The nanobody considered here covers a mixed surface on a DUF732 domain-containing protein from Roseofilum. Helices supply a largely hydrophobic patch interspersed with threonines, while the target's two ends offer loops with backbone groups available for hydrogen bonding.

Target sequence: MNQSVSFDDFLPTLLTPVESQAYQAIGQEQALELGQQTCSALNSGQTLEEHVRNVAQQLVSDGITEEQAQAIGGLSGKVIVAAVATLCPQHTTQLQQLELPLR

Starting nanobody: EVQLVESGGGLVQAGGSLRLSCAASGFTLRPLNMYWYRQAPGKEREWVAAINIFGGTTYADSVKGRFTISRDNSKNTVYLQMNSLKPEDTAVYYCNVIAFDEDLNLRRYWGQGTQVTVSS

Predicted complex (target, then binder):
């Protein structure tokens, strides 16, 4: 029987080394919460493009370096993809907006 | 019906090269991540290489610099280019993918494997 793939199992497979360091710093619980927020936003009718912009605004805060912002931004994009793929797959057609080759 | 079919295995002398292919068919949506694993006689199956949907690649330490994973999305095929082969690379090589089933659940799928034998 084929094993299902959870958010916690899938997300790490998408990360670069720098994004993996950022992931370990925020932790599994925080990443899952962001993923659940992604699905809630999409379920409420927000487009993926709108949600990506909102997440980017959350990440831009006082005191982070450009390097930190790039790592967090990359991680956040991967969290969004993993959340759609594992938590709310009814929205997978919107992943094409991120240039992902799903078809 | 969903299938993963490996090919390209065979007998090769140490120092030689082989290219493995794994064609994925029958999936509603294109597989997301694609992997190679191997299992030598008397050993547990071990991960060899991975390529994710973003094109990111990772390798086991034992094959870094010698093996290259790649994918051709137009053919739903993952490849493993194996160079500088050693007798310890002798194993059955398995294709593995993460892909959606027809109910949109994300699952792992395994191929049947292809034998690679490296003679000294």

All structures and changes in binding described here are predictions, not measurements. Residues are numbered sequentially along each chain, not by an antibody scheme. Every mutation is in the nanobody, and each mutant is compared with its parent, the best design so far.

## Asn52Tyr

Asn52Tyr, in CDR2, sharply decreases predicted affinity. The asparagine hydrogen-bonds to the backbone of target Thr13 and rests against target Leu14, whereas the mutant cannot be placed reliably on the target. A bulky ring probably cannot reproduce that short polar contact.

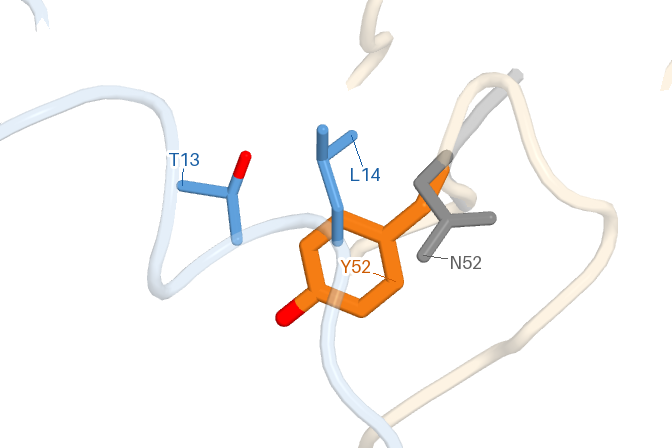
Asn52Tyr is overlaid on the parent's pose near target Thr13 and Leu14, with the old side chain gray, the new one orange and target residues blue. Only one of the repeated predictions is pictured each time, with dashes for its possible hydrogen bonds; some don't hold up in repeat predictions, and the text doesn't count them.

## Phe54Asp

Phe54Asp, also in CDR2, is predicted to be very harmful. The parent's ring lies against target Leu14, Lys78 and Leu100; with aspartate, no dependable binding mode emerges. The cost of burying a charge between leucines likely outweighs any attraction to the lysine.

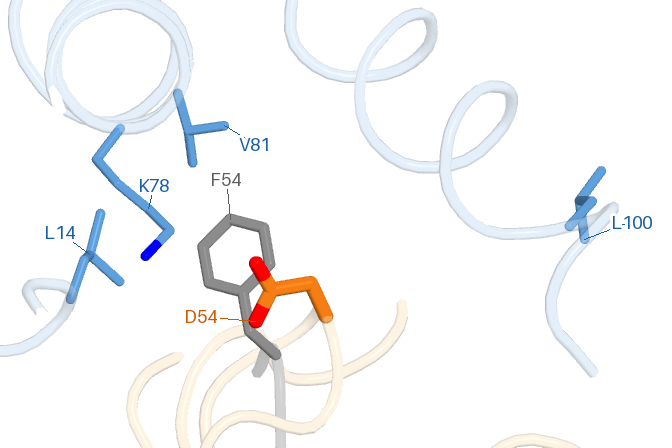
Phe54Asp is shown with target Leu14, Lys78, Val81 and Leu100.

## Phe54Val

Phe54Val is expected to hurt binding. Valine preserves hydrophobic character, but the modelled complex is uncertain. It may be too short to span target Leu14 and Leu100 as phenylalanine does.

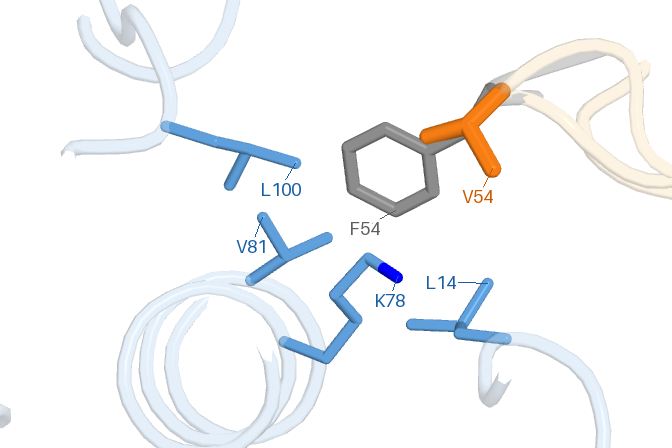
Phe54Val appears among target Leu14, Lys78, Val81 and Leu100.

## Phe54Ile

With Phe54Ile, predicted affinity decreases, and the nanobody's placement is again unresolved. Both branched hydrophobic residues cost less than aspartate, yet neither matches phenylalanine. This suggests that the site rewards a ring's reach and flat shape as well as its nonpolar character.

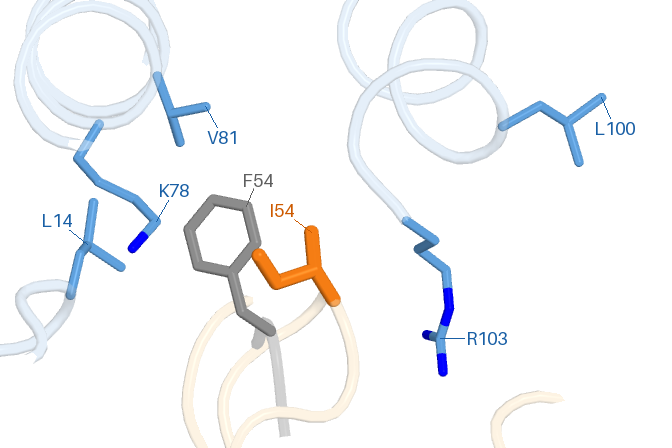
Phe54Ile is shown with target Leu14, Lys78, Val81, Leu100 and Arg103.

## Arg108Tyr

Arg108Tyr, in CDR3, greatly increases predicted affinity. Arginine interacts through its main chain, which hydrogen-bonds to that of target Gln3. Tyrosine instead packs against target Val5, plausibly covering this nonpolar residue better than a charged side chain can. The gain comes although binder Ile98 loses contact with target Val5, and binder Tyr109 with target Asn2. This mutant becomes the parent.

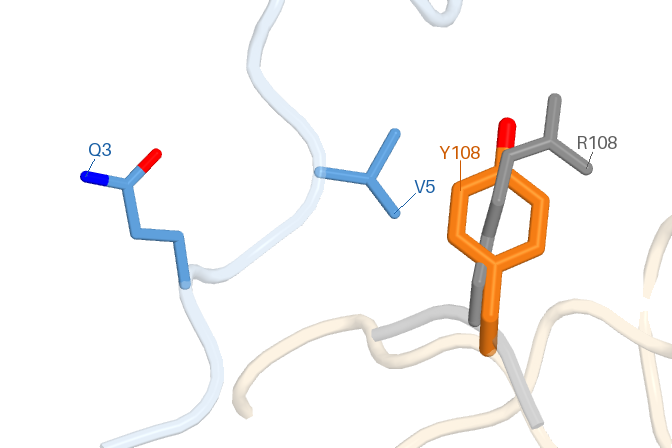
Arg108Tyr is shown beside target Gln3 and Val5.

## Leu32Ile and Tyr108Thr

Together, Leu32Ile in CDR1 and Tyr108Thr are predicted to be very harmful. In the parent, Leu32 meets target Phe10 and Tyr108 meets target Val5; the mutant has no trustworthy bound structure. Altered branching or loss of the ring could weaken the packing, but their effects cannot be separated.

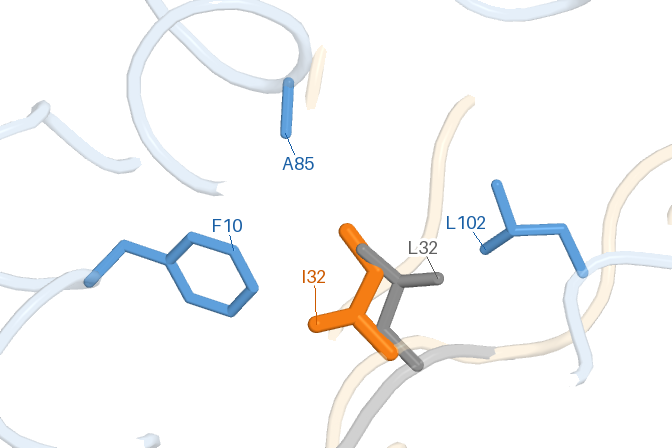
Leu32Ile is overlaid on the parent's pose near target Phe10, Ala85 and Leu102.

## Arg107Ile

Predicted affinity decreases with Arg107Ile in CDR3. Arginine lies against target Asn2 and hydrogen-bonds to its backbone, whereas isoleucine only grazes the target from Asn2 to Val5. This mostly polar stretch seems to suit a long hydrogen-bond donor.

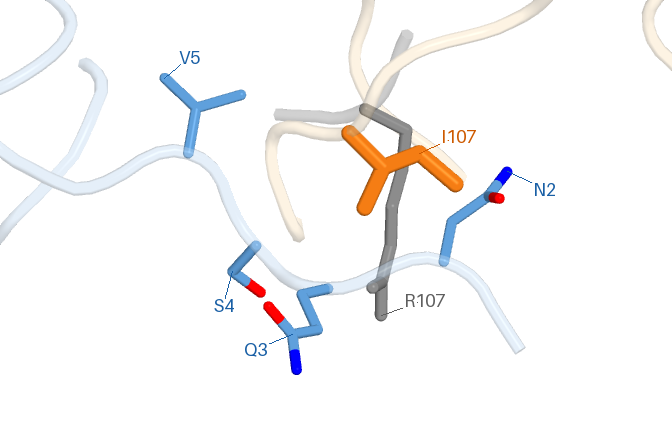
Arg107Ile is shown along target Asn2, Gln3, Ser4 and Val5.

## Asn33Trp

Asn33Trp, in CDR1, is expected to hurt binding severely. It removes an amide that hydrogen-bonds to target Thr13, and the mutant finds no convincing placement. As at binder position 52, a large aromatic group probably crowds a site fitted to a small polar one.

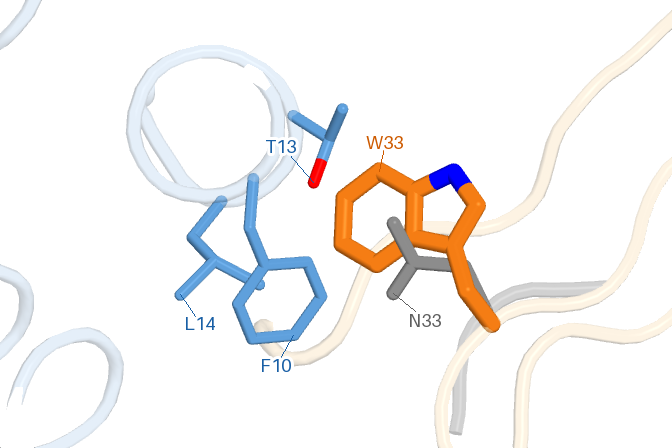
Asn33Trp is overlaid on the parent's pose near target Phe10, Thr13 and Leu14.

## Leu106Val

Leu106Val, in CDR3, causes a large decrease in predicted affinity. Leucine packs against target Val5 and Phe10 while pairing its backbone with that of Val5. The mutant's geometry is uncertain, but a shorter side chain may be unable to maintain both interactions at once.

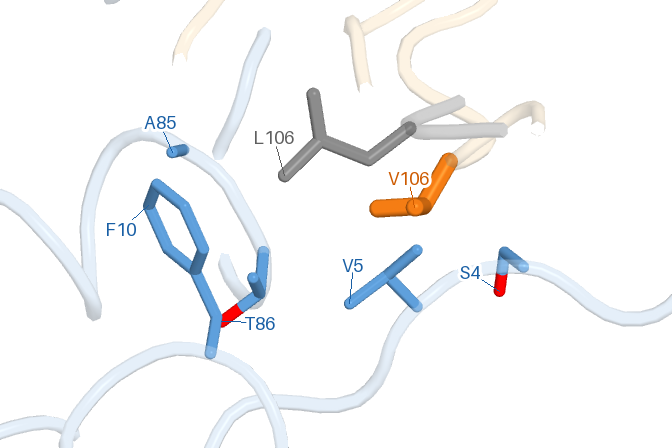
Leu106Val is overlaid on the parent's pose near target Ser4, Val5, Phe10, Ala85 and Thr86.

## Leu29Phe and Thr57Ile

The combination of Leu29Phe in CDR1 and Thr57Ile in CDR2 is predicted to be helpful. Leucine scarcely reaches target Thr92, whereas phenylalanine packs against target Thr92, Leu102 and Arg103. Binder position 57 makes no lasting target contact with either residue, and binder Ile53 loses its contact with target Leu14. The ring's added packing is a plausible explanation, although neither mutation is tested alone. Both pass into the new parent.

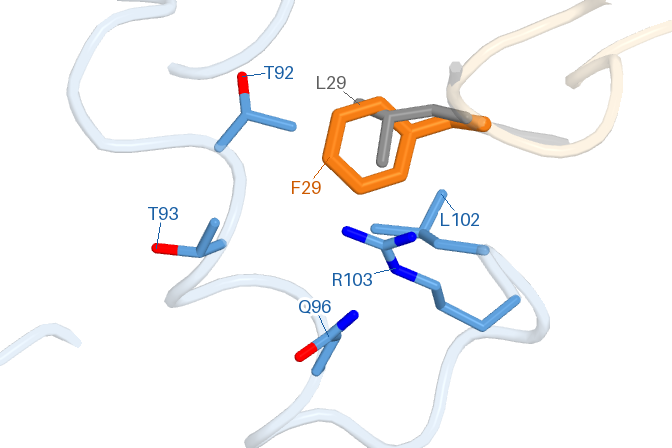
Leu29Phe is shown with target Thr92, Thr93, Gln96, Leu102 and Arg103.

## Asn105Val

Asn105Val, in CDR3, increases predicted affinity. Both residues merely brush target Ser4, so direct contact does not explain the gain. Elsewhere, binder Ile98 regains target Val5, binder Arg107 reaches target Met1, and binder Tyr108 forms a main-chain hydrogen bond with target Gln3. Valine favors extended backbones and may help align the loop with the target's N-terminus. The mutation is carried forward.

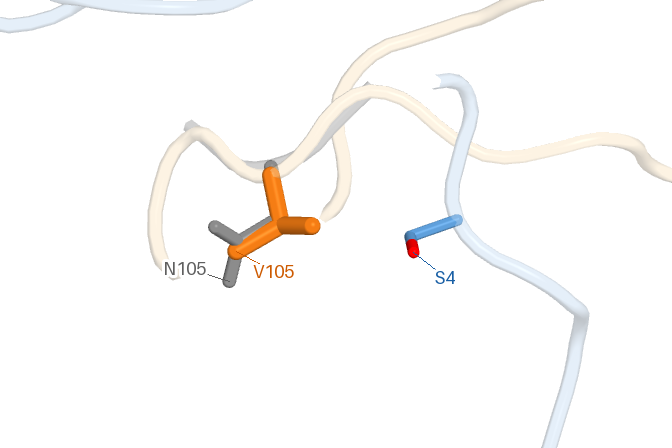
Asn105Val is shown beside target Ser4.

## Ile98Val

Ile98Val, in CDR3, is predicted to be harmless but no improvement. Valine retains the packing against target Val5 and Phe10, although binder Arg107 loses touch with target Met1. Isoleucine's extra carbon appears dispensable, and the parent stays unchanged.

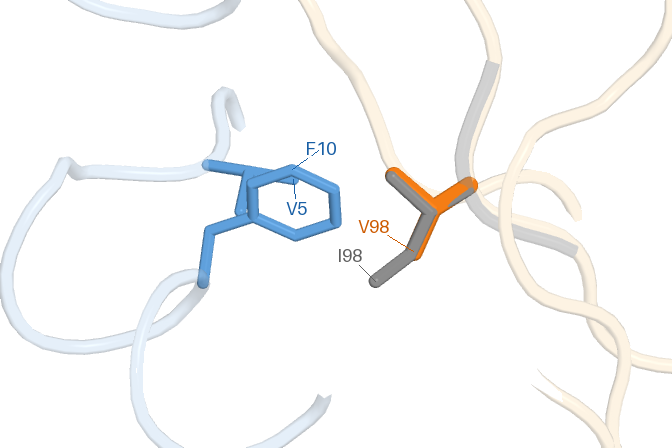
Ile98Val is shown against target Val5 and Phe10.

## Thr28Met

Thr28Met, in CDR1, leaves predicted affinity about the same. Threonine has no persistent target contact and methionine only skims target Arg103, as befits a position at the rim. The mutation is not kept.

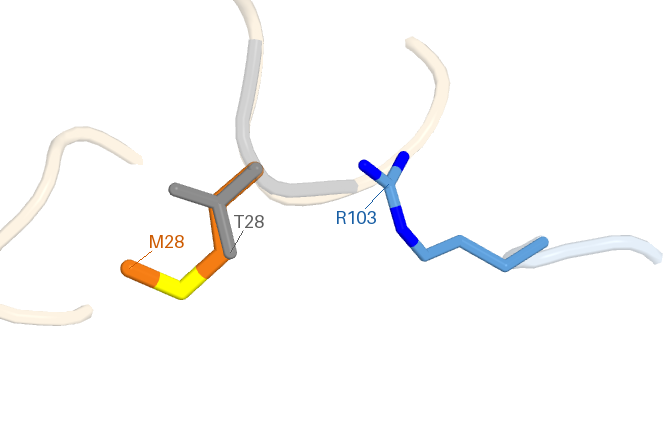
Thr28Met is shown near target Arg103.

## Arg107Phe

Arg107Phe is expected to hurt binding greatly. In this parent, arginine packs along target Met1, Asn2 and Gln3 and hydrogen-bonds to the Asn2 backbone. Phenylalanine lies against target Gln3 and Ser4 without that bond.

Binder Tyr108 also loses a backbone hydrogen bond to target Asn2, and binder Phe29 and Arg30 lose packing with target Thr92 and Arg103, respectively. Taken with the isoleucine mutant, this suggests that hydrophobic bulk cannot replace arginine's polar anchoring.

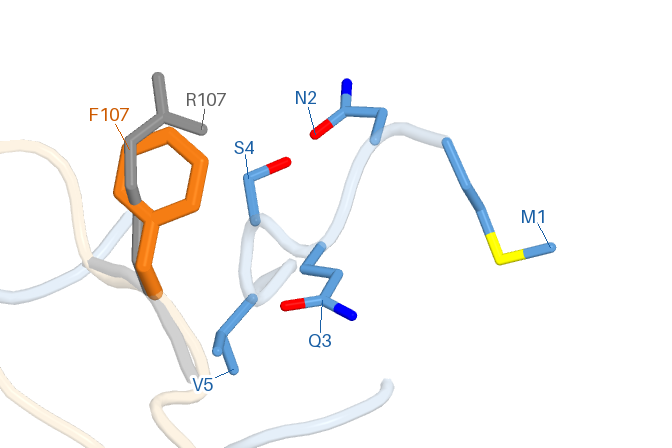
Arg107Phe is shown along target Met1 through Val5.

## Arg30Tyr and Phe54Gln

Predicted affinity decreases when Arg30Tyr, in CDR1, accompanies Phe54Gln. Tyrosine keeps the main-chain bond to target Leu102 and the packing against target Leu102 and Arg103, but lacks arginine's hydrogen bonds to the target backbone at Pro101 and Arg103.

Glutamine gains a hydrogen bond to target Lys78 and still meets target Leu100, but gives up target Leu14 and Val81. Either set of losses, or both, could account for the decrease.

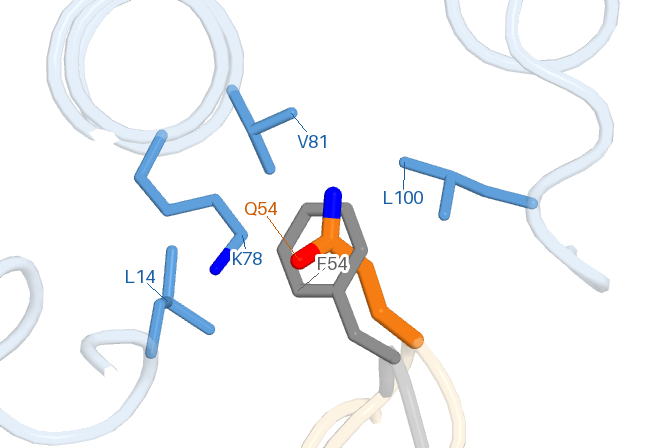
Phe54Gln is shown with target Leu14, Lys78, Val81 and Leu100.

## Phe29Ile and Phe100Leu

Pairing Phe29Ile with Phe100Leu, in CDR3, is predicted to be very harmful. The parent's Phe29 covers target Thr92, Thr93, Leu102 and Arg103, while its Phe100 covers target Ala85 and Thr92. The mutant yields no reliable complex. Smaller side chains may leave this region underfilled, though neither mutation can be blamed individually.

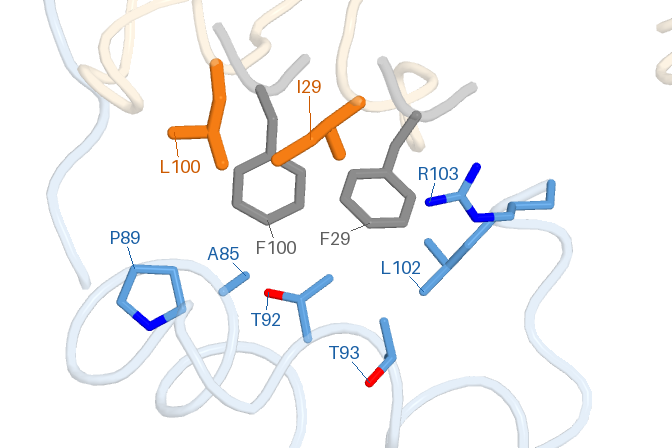
Phe29Ile and Phe100Leu are overlaid on the parent's pose near target Ala85, Pro89, Thr92, Thr93, Leu102 and Arg103.

## Val105Thr

Val105Thr is expected neither to help nor to hurt. Threonine, like valine, makes only glancing contact with target Ser4. Both branch at the beta carbon, unlike the original asparagine, so backbone preference may matter more here than polarity. The parent keeps valine.

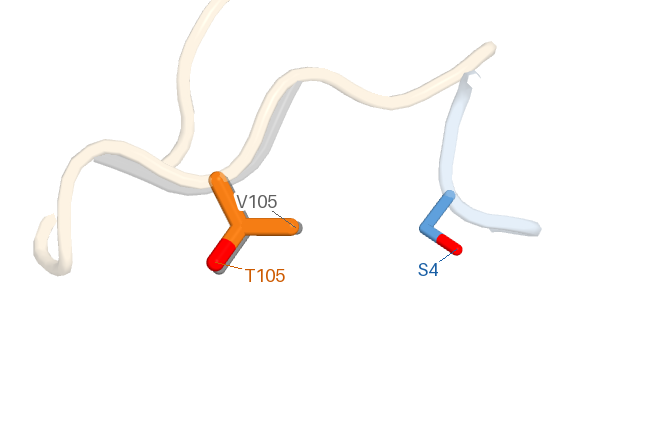
Val105Thr is shown beside target Ser4.

## Tyr109Thr

With Tyr109Thr, in CDR3, predicted affinity decreases steeply. Tyrosine rests against target Asn2 in the current parent, and the mutant cannot be positioned with confidence. That contact alone hardly explains so large an effect; the ring may also support the loop's shape.

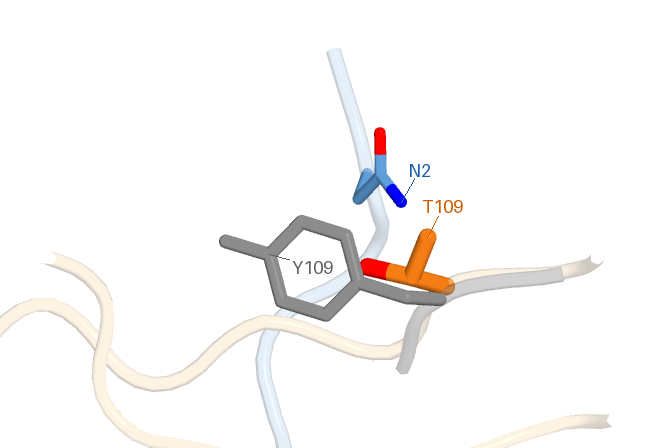
Tyr109Thr is overlaid on the parent's pose near target Asn2.

## The resulting design

The best design overall carries Leu29Phe, Thr57Ile, Asn105Val and Arg108Tyr. Its predicted affinity is much higher than that of the starting nanobody, and its interface is modelled with confidence.

Final sequence: EVQLVESGGGLVQAGGSLRLSCAASGFTFRPLNMYWYRQAPGKEREWVAAINIFGGITYADSVKGRFTISRDNSKNTVYLQMNSLKPEDTAVYYCNVIAFDEDLVLRYYWGQGTQVTVSS

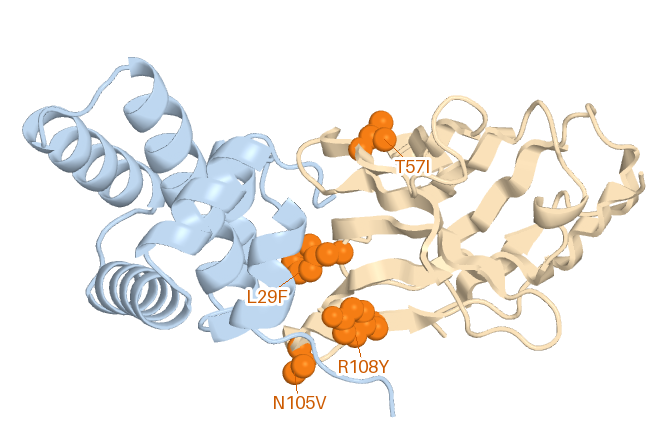
The final complex shows the target in pale blue and the nanobody in pale orange, with side chains that differ from the start as orange spheres.

Along the target's N-terminus, the predictions favor a CDR3 that pairs backbone with backbone. Binder Leu106 and Tyr108 cover target Val5, while binder Arg107 and Tyr109 engage target Asn2. A beta-branched residue, valine or threonine, suits binder position 105, and either isoleucine or valine serves at 98.

Across the helices and C-terminal loop, they favor aromatic packing alongside specific hydrogen bonds. Binder Phe54 spans target Leu14 and Leu100, and the small amides of binder Asn33 and Asn52 bond to target Thr13. Binder Phe29, Arg30, Leu32 and Phe100 also appear worth preserving, although that evidence comes from paired mutations.

The predictions argue against large rings at binder positions 33 and 52, charged or smaller aliphatic residues at 54, shorter side chains at 106 and 109, and hydrophobic replacements for Arg107.